Nanobody variants against a Tumebacillus DUF3906 protein

The target is the DUF3906 domain-containing protein from Tumebacillus.

Target sequence: MYLYKLEAKGKGFPDAFVIVLAEDEEGAFQAADQLLQRNALGLIEVSEIAIVEKKRAEKANGYVLER

Starting nanobody sequence: EVQLVESGGGLVQAGGSLRLFCAASGFTPNNGNMAWLRQAPGKRREWVADINSGGNPRYADSVKDRFTISRDNAKNTVSLQMNSLKPEDTAIYFCARTKYKVRGEHPLSEGMYPYWGQGTQVTVSS

All structures here are computed models of binder and target, and all binding outcomes are predicted from them rather than measured.

1. Problem: How should the CDR3 variant L108T rank against its parent, the starting sequence, in binding the target? Solution: About level in the prediction, so the parent sequence stays. Binder L108 rests against F29, in a helical part of the target, whereas threonine makes no lasting contact. Elsewhere, binder K99 and R103 gain salt bridges to target D33 and E7 respectively, while backbone hydrogen bonds to target I51 and E25 disappear. The leucine contact may be dispensable, or these changes may offset its loss.

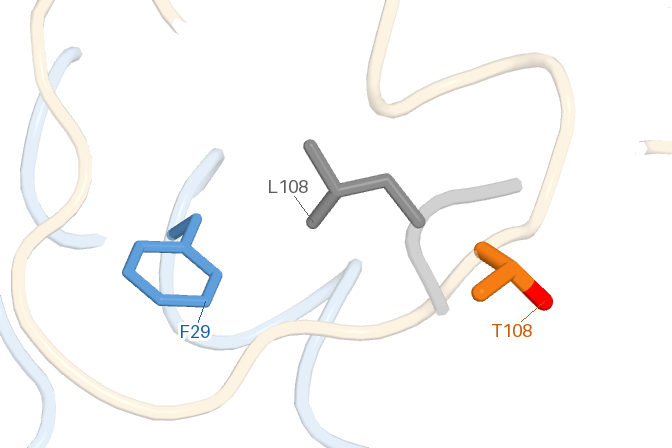
L108T beside target F29, with the old side chain gray, the new one orange and the target blue. Here and below, any dashes link polar atoms that lie close in one sampled model; a bond that most other predictions lack is treated as absent in the text.

2. Problem: Weaker or stronger: the binder with M112H in CDR3? Solution: Much weaker, by prediction, and the mutation is dropped. Binder M112 lies against the helical target residues E26, F29 and Q30. The histidine variant cannot be placed reliably on the target, which suggests that a rigid, polar ring is a poor substitute for a flexible, hydrophobic chain here.

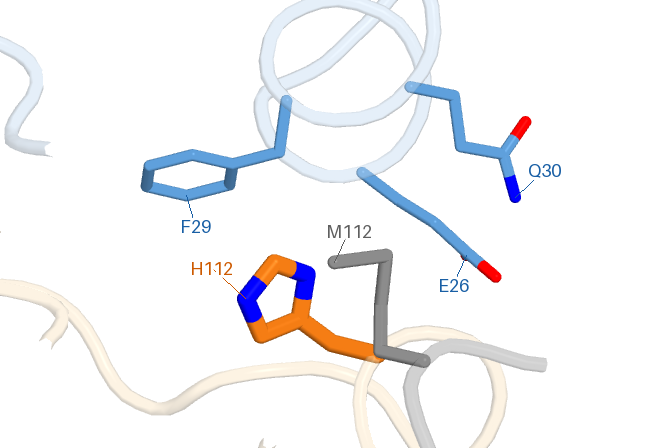
M112H with target E26, F29 and Q30.

3. Problem: Predict the effect of S109T, in CDR3, on complex formation. Solution: Complex formation is predicted to be strongly disfavoured, so serine stays. Binder S109 hydrogen-bonds to target E26. Threonine also has a hydroxyl, yet gives no dependable model of the complex. Its extra methyl group may crowd the site or turn the hydroxyl away from the carboxylate.

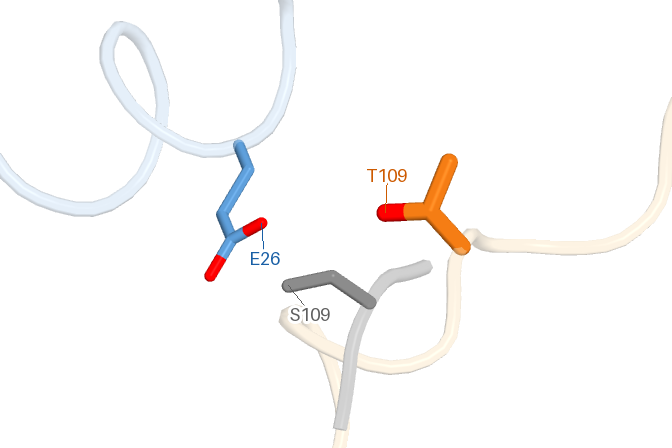
S109T with target E26.

4. Problem: In the model, does G104S in CDR3 tighten or loosen the complex? Solution: It tightens the modelled complex, and this variant becomes the parent sequence. Binder G104 only grazes target E25 and F29, whereas serine hydrogen-bonds to E25 and sits against F29. Binder E105 and H106 lose their backbone hydrogen bonds to E25, and the negative charge of E105 no longer lies near it. The gain plausibly comes from a small hydrogen-bond donor that suits the acid while fitting beside the aromatic ring.

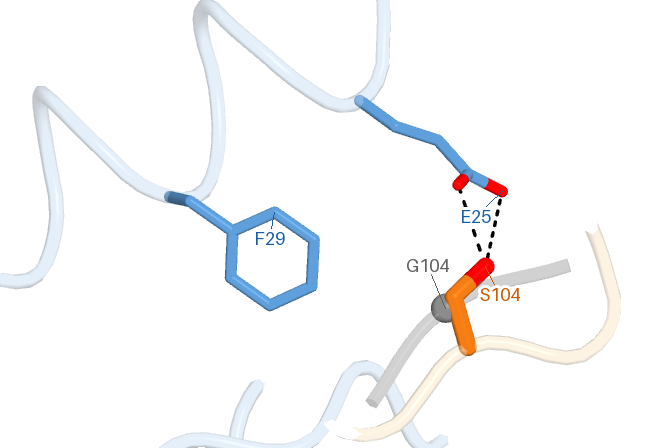
G104S with target E25 and F29.

5. Problem: Where should the CDR3 variant G111K rank against the parent sequence? Solution: Far below it in predicted binding, and it is set aside. Binder G111 makes only glancing contact with target E26. Lysine could in principle pair with that acid, but no trustworthy bound arrangement emerges. The loop may need glycine's small size or backbone freedom.

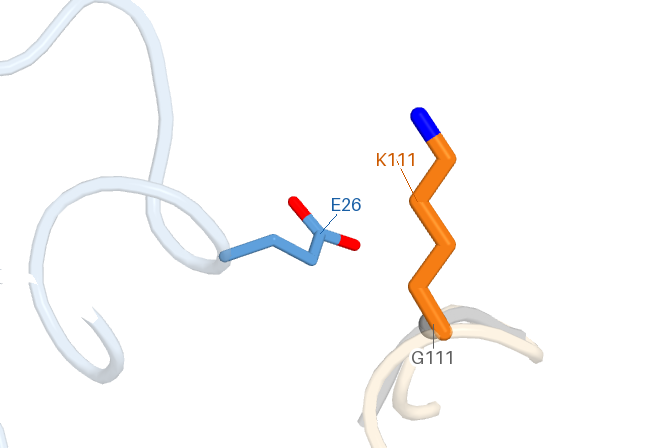
G111K with target E26.

6. Problem: Is the binder with S109R weaker or stronger? Solution: It is predicted to be much weaker, and the parent sequence stands. The serine that hydrogen-bonds to target E26 gives way to a long, positive side chain, and the binder's placement becomes uncertain. Since threonine also fares badly, a close fit probably matters more here than complementary charge.

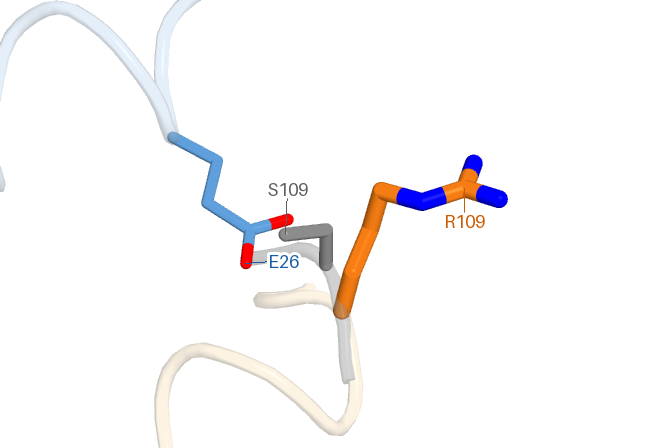
S109R with target E26.

7. Problem: Predict how H106S and M112L together, both in CDR3, affect complex formation. Solution: It is predicted to be disfavoured, so the pair is not kept. Binder H106 hydrogen-bonds to target E25 and packs against it, while serine hardly reaches it. Binder L112 covers target E26 and F29 as methionine does in the parent sequence. The contacts point to H106S as the likelier cost, though this variant does not separate the two mutations.

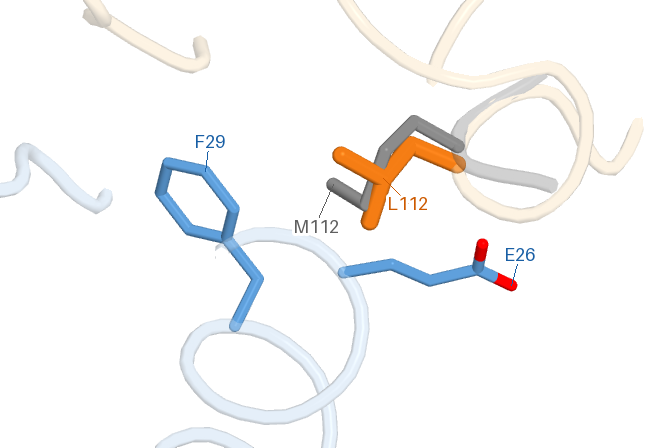
M112L with target E26 and F29.

8. Problem: Does Y100L, in CDR3, tighten or loosen the modelled complex? Solution: It loosens the modelled complex greatly, and tyrosine is retained. Binder Y100 hydrogen-bonds to the helical target residue D33 and packs against both D33 and the strand residues V46, S47 and I49. The leucine variant has no convincing docked position, perhaps because spanning helix and strand takes a ring and a polar tip.

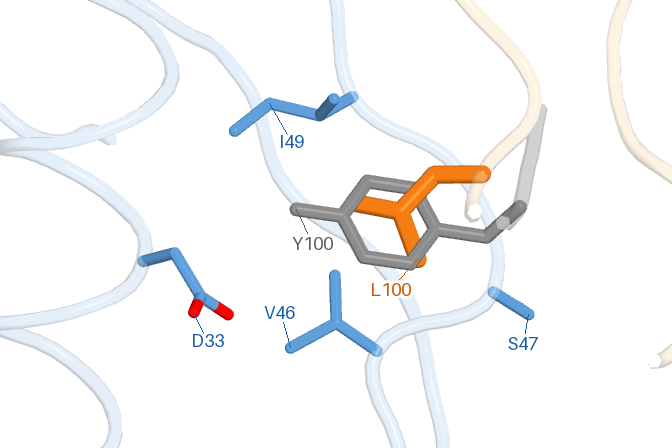
Y100L with target D33, V46, S47 and I49.

9. Problem: How should Y100W rank against the parent sequence? Solution: Far below it in predicted binding, so it is discarded. Tyrosine's bond to target D33 and its packing along the strand give way to a complex that cannot be modelled with confidence. Being aromatic seems insufficient: tryptophan is bulkier and holds its hydrogen-bond donor in a different place.

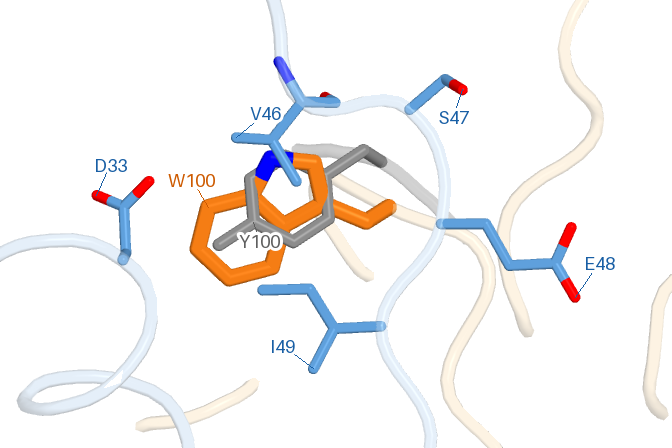
Y100W with target D33 and V46 through I49.

10. Problem: Weaker or stronger: the binder with H106G? Solution: Much weaker in the prediction, and histidine stays. Glycine removes the side chain that bonds to and leans on target E25, and the model finds no reliable fit. Losing those contacts would agree with the H106S-containing variant, and added loop flexibility may deepen the loss.

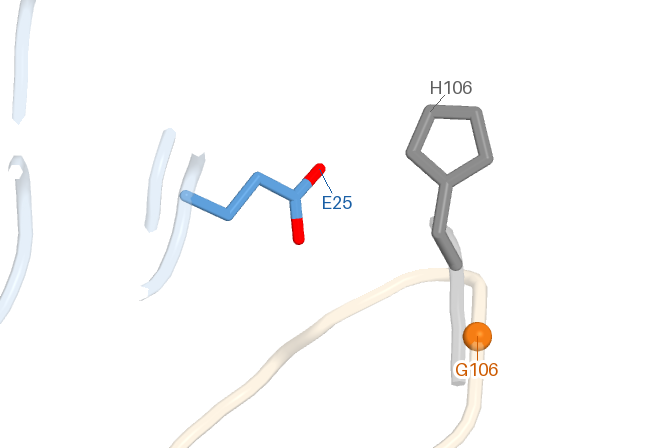
H106G with target E25.

11. Problem: What is the expected effect of M112A on complex formation? Solution: It is predicted to be strongly disfavoured, leaving the parent sequence unchanged. Binder M112 covers target E26 and F29, whereas with alanine the binding mode is unresolved. A methyl group is probably too short to supply that packing.

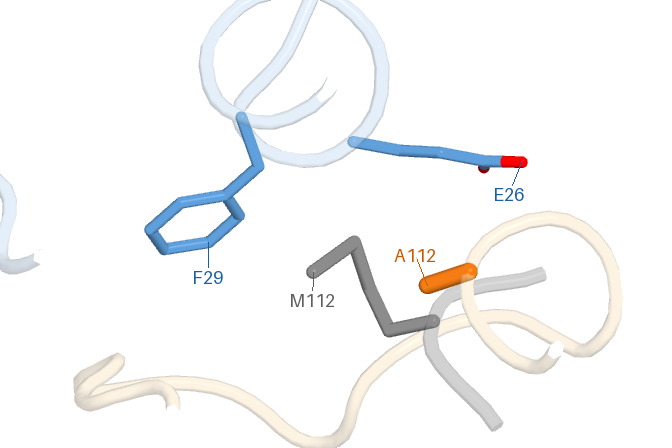
M112A with target E26 and F29.

12. Problem: In the model, does P29D in the binder's CDR1 tighten or loosen the complex? Solution: It tightens the modelled complex and joins G104S in the parent sequence. Binder P29 has no persistent contact with the target, and the new aspartate lies near target E45. Like charges ordinarily repel, so the contacts do not explain this gain.

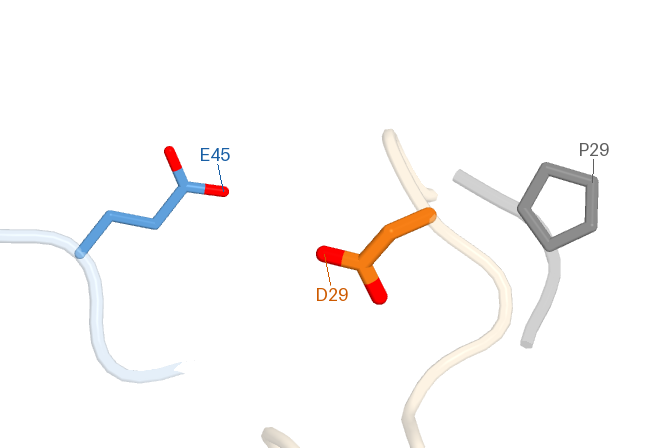
P29D with target E45, the old binder superimposed on the new pose.

13. Problem: How should the variant with Y100F and L108I rank against the parent sequence? Solution: Below it in predicted binding, and neither mutation is kept. Binder F100 preserves the packing against target D33, V46, S47 and I49 but cannot hydrogen-bond to D33. Binder I108 loses leucine's faint contact with target F29. Elsewhere, binder N31 gains packing against target S47, and binder K99 a salt bridge to D33. The missing hydroxyl is the likelier cause, given that position 108 tolerates threonine, but neither mutation is tested alone.

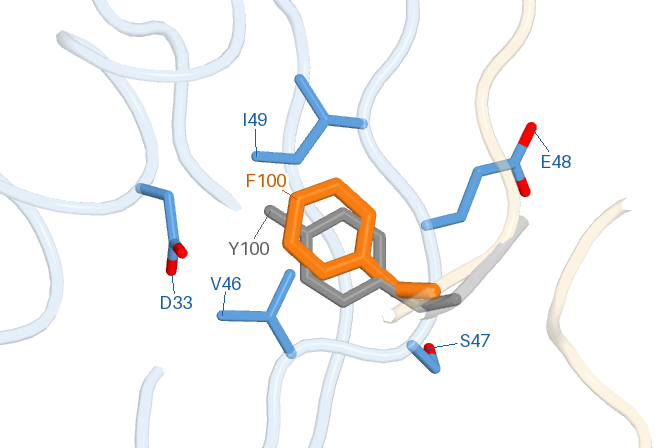
Y100F with target D33 and V46 through I49.

14. Problem: Is the binder with D29F in CDR1 weaker or stronger? Solution: Weaker, by prediction, so aspartate remains. Phenylalanine removes the like charge near target E45 and only brushes that residue. Relieving repulsion should help, so again the contacts leave the preference for aspartate unexplained.

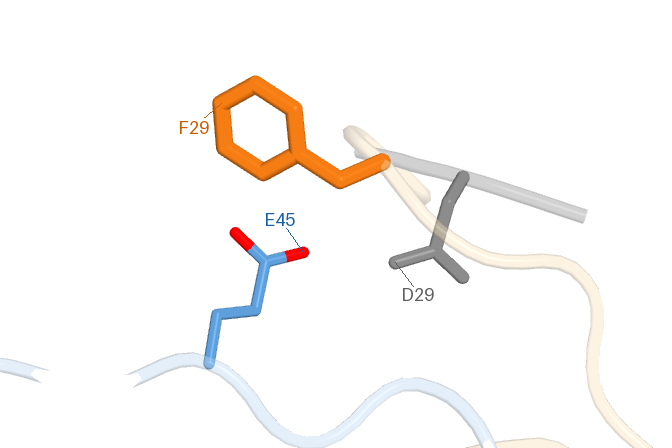
D29F with target E45.

15. Problem: Predict the combined effect of Y100F and S104K on complex formation. Solution: It is predicted to be strongly disfavoured, and the parent sequence stands. Binder F100 keeps its packing but loses the hydrogen bond to target D33. Binder K104 forms a salt bridge with target E25, replacing serine's hydrogen bond there and its packing against target F29. The binder also shifts, breaking the backbone bond from its R103 to target I51 and the bond from its S109 to target E26. The new charge pair apparently cannot repay these losses, which may stem from either mutation or both.

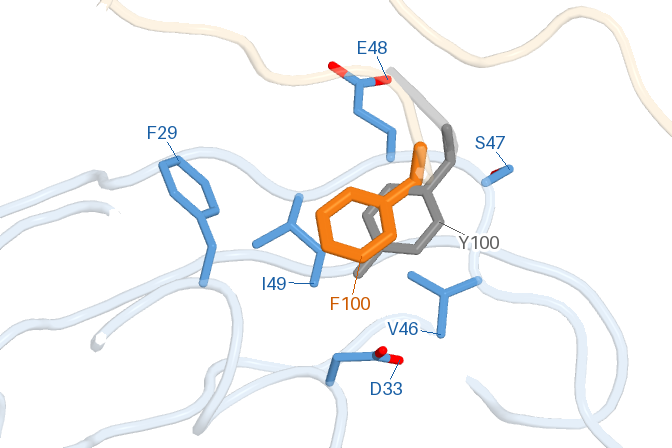
Y100F with target F29, D33 and V46 through I49.

16. Problem: Do K101G and M112L together, both in CDR3, tighten or loosen the modelled complex? Solution: They tighten it in the model, and both enter the parent sequence. Binder G101 gives up lysine's packing against target E48 but keeps the backbone hydrogen bonds to target S47 and I49, which need no side chain. Binder L112 preserves methionine's contacts with target E26 and F29, and binder N31 now rests against S47. The contacts offer no clear cause, and the credit belongs to the pair.

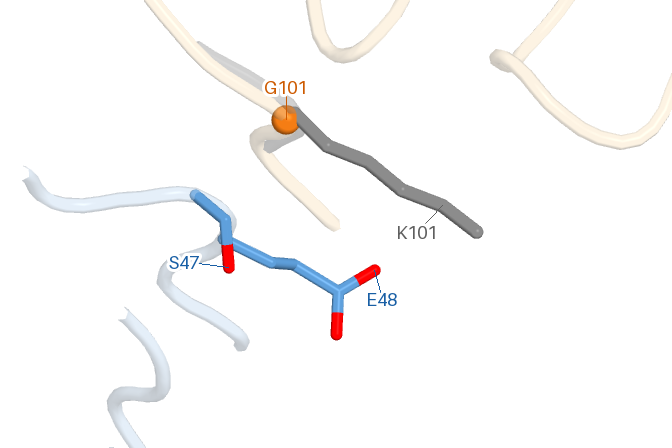
K101G with target S47 and E48.

17. Problem: Where should G101E rank against the parent sequence? Solution: About level in predicted binding, so glycine stays. The backbone bonds to target S47 and I49 persist, and the glutamate packs against target E48 while bringing a like charge close to it. Packing and repulsion may cancel, or the side chain may matter little where the backbone makes the bonds.

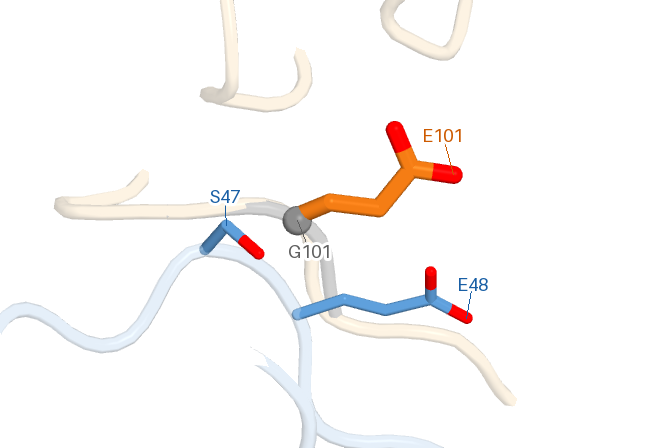
G101E with target S47 and E48.

18. Problem: Weaker or stronger: the binder with S104A? Solution: Much weaker in the prediction, and serine is retained. Alanine still sits against target F29 but loses the hydrogen bond to target E25. Because only a hydroxyl is removed, that bond is very likely central to serine's advantage.

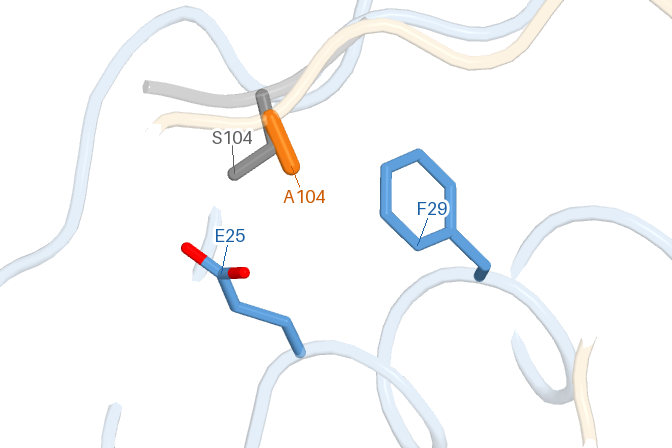
S104A with target E25 and F29.

19. Problem: Predict the effect of S104K alone on complex formation. Solution: It is predicted to be strongly disfavoured, and the mutation is not kept. Where serine engages target E25 and F29, lysine only skims target S47 and E48 in a repositioned complex. Binder Y100 loses its bond to target D33 and its packing against S47, and binder R103 loses its backbone bond to target I51. Lysine seems too long for serine's site, and it is damaging even without Y100F.

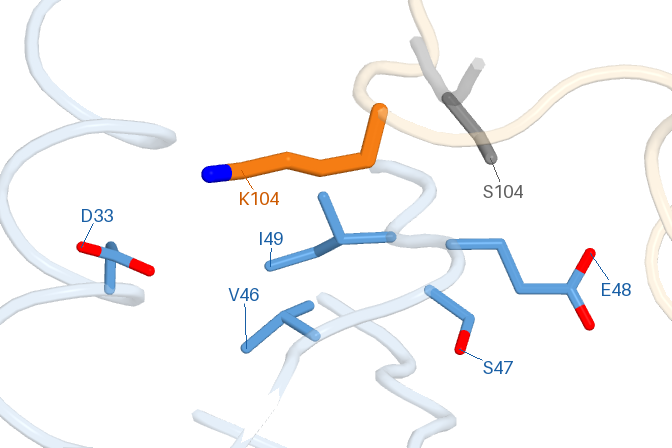
S104K with target D33 and V46 through I49, the old binder superimposed on the new pose.

The best design overall is variant 16, which carries P29D, K101G, G104S and M112L. It ranks far above the starting sequence in predicted binding, and its interface is modelled with confidence.

Final sequence: EVQLVESGGGLVQAGGSLRLFCAASGFTDNNGNMAWLRQAPGKRREWVADINSGGNPRYADSVKDRFTISRDNAKNTVSLQMNSLKPEDTAIYFCARTKYGVRSEHPLSEGLYPYWGQGTQVTVSS

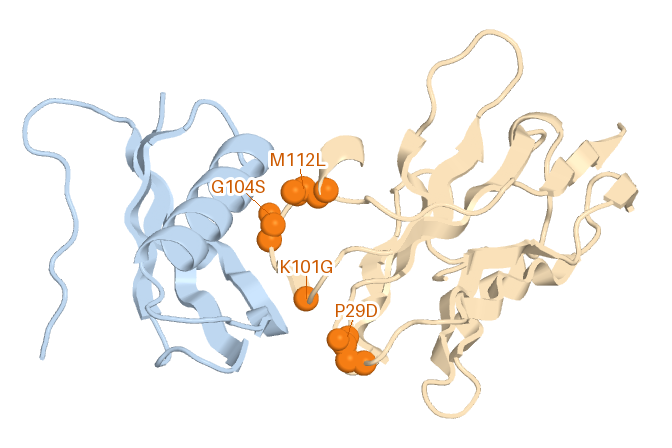
The whole final complex, with the target pale blue, the binder pale orange and the side chains that differ from the start shown as orange spheres.

Against this target, the predictions favour a CDR3 that pairs with the strand while offering closely fitted hydrogen-bond donors to the acidic helical surface. Along the strand, the backbone of binder position 101 bonds to target S47 and I49, and glycine and glutamate serve about equally there. Binder R103 extends the pairing to target I49 and I51 and forms a salt bridge with target E48. Binder position 100 links strand and helix and favours tyrosine, with a ring for packing and a hydroxyl for target D33.

On the helical surface, the predictions favour binder S104 and H106 facing target E25, and binder S109 facing target E26. Binder position 112 calls for a sizeable hydrophobic side chain, leucine or methionine, against target E26 and F29. Binder V102 also lies against that phenylalanine, though neither V102 nor R103 is varied. Binder position 108 tolerates threonine, and aspartate is preferred at binder position 29 for reasons the contacts do not reveal.

The binder changes to avoid, according to these predictions, are replacing Y100, removing the hydroxyl of S104, shortening H106, enlarging S109, and putting alanine or histidine at 112. Although the target site is acidic, long positive side chains also fare badly in place of small residues: lysine at 104 or 111 and arginine at 109 are each predicted to weaken binding greatly.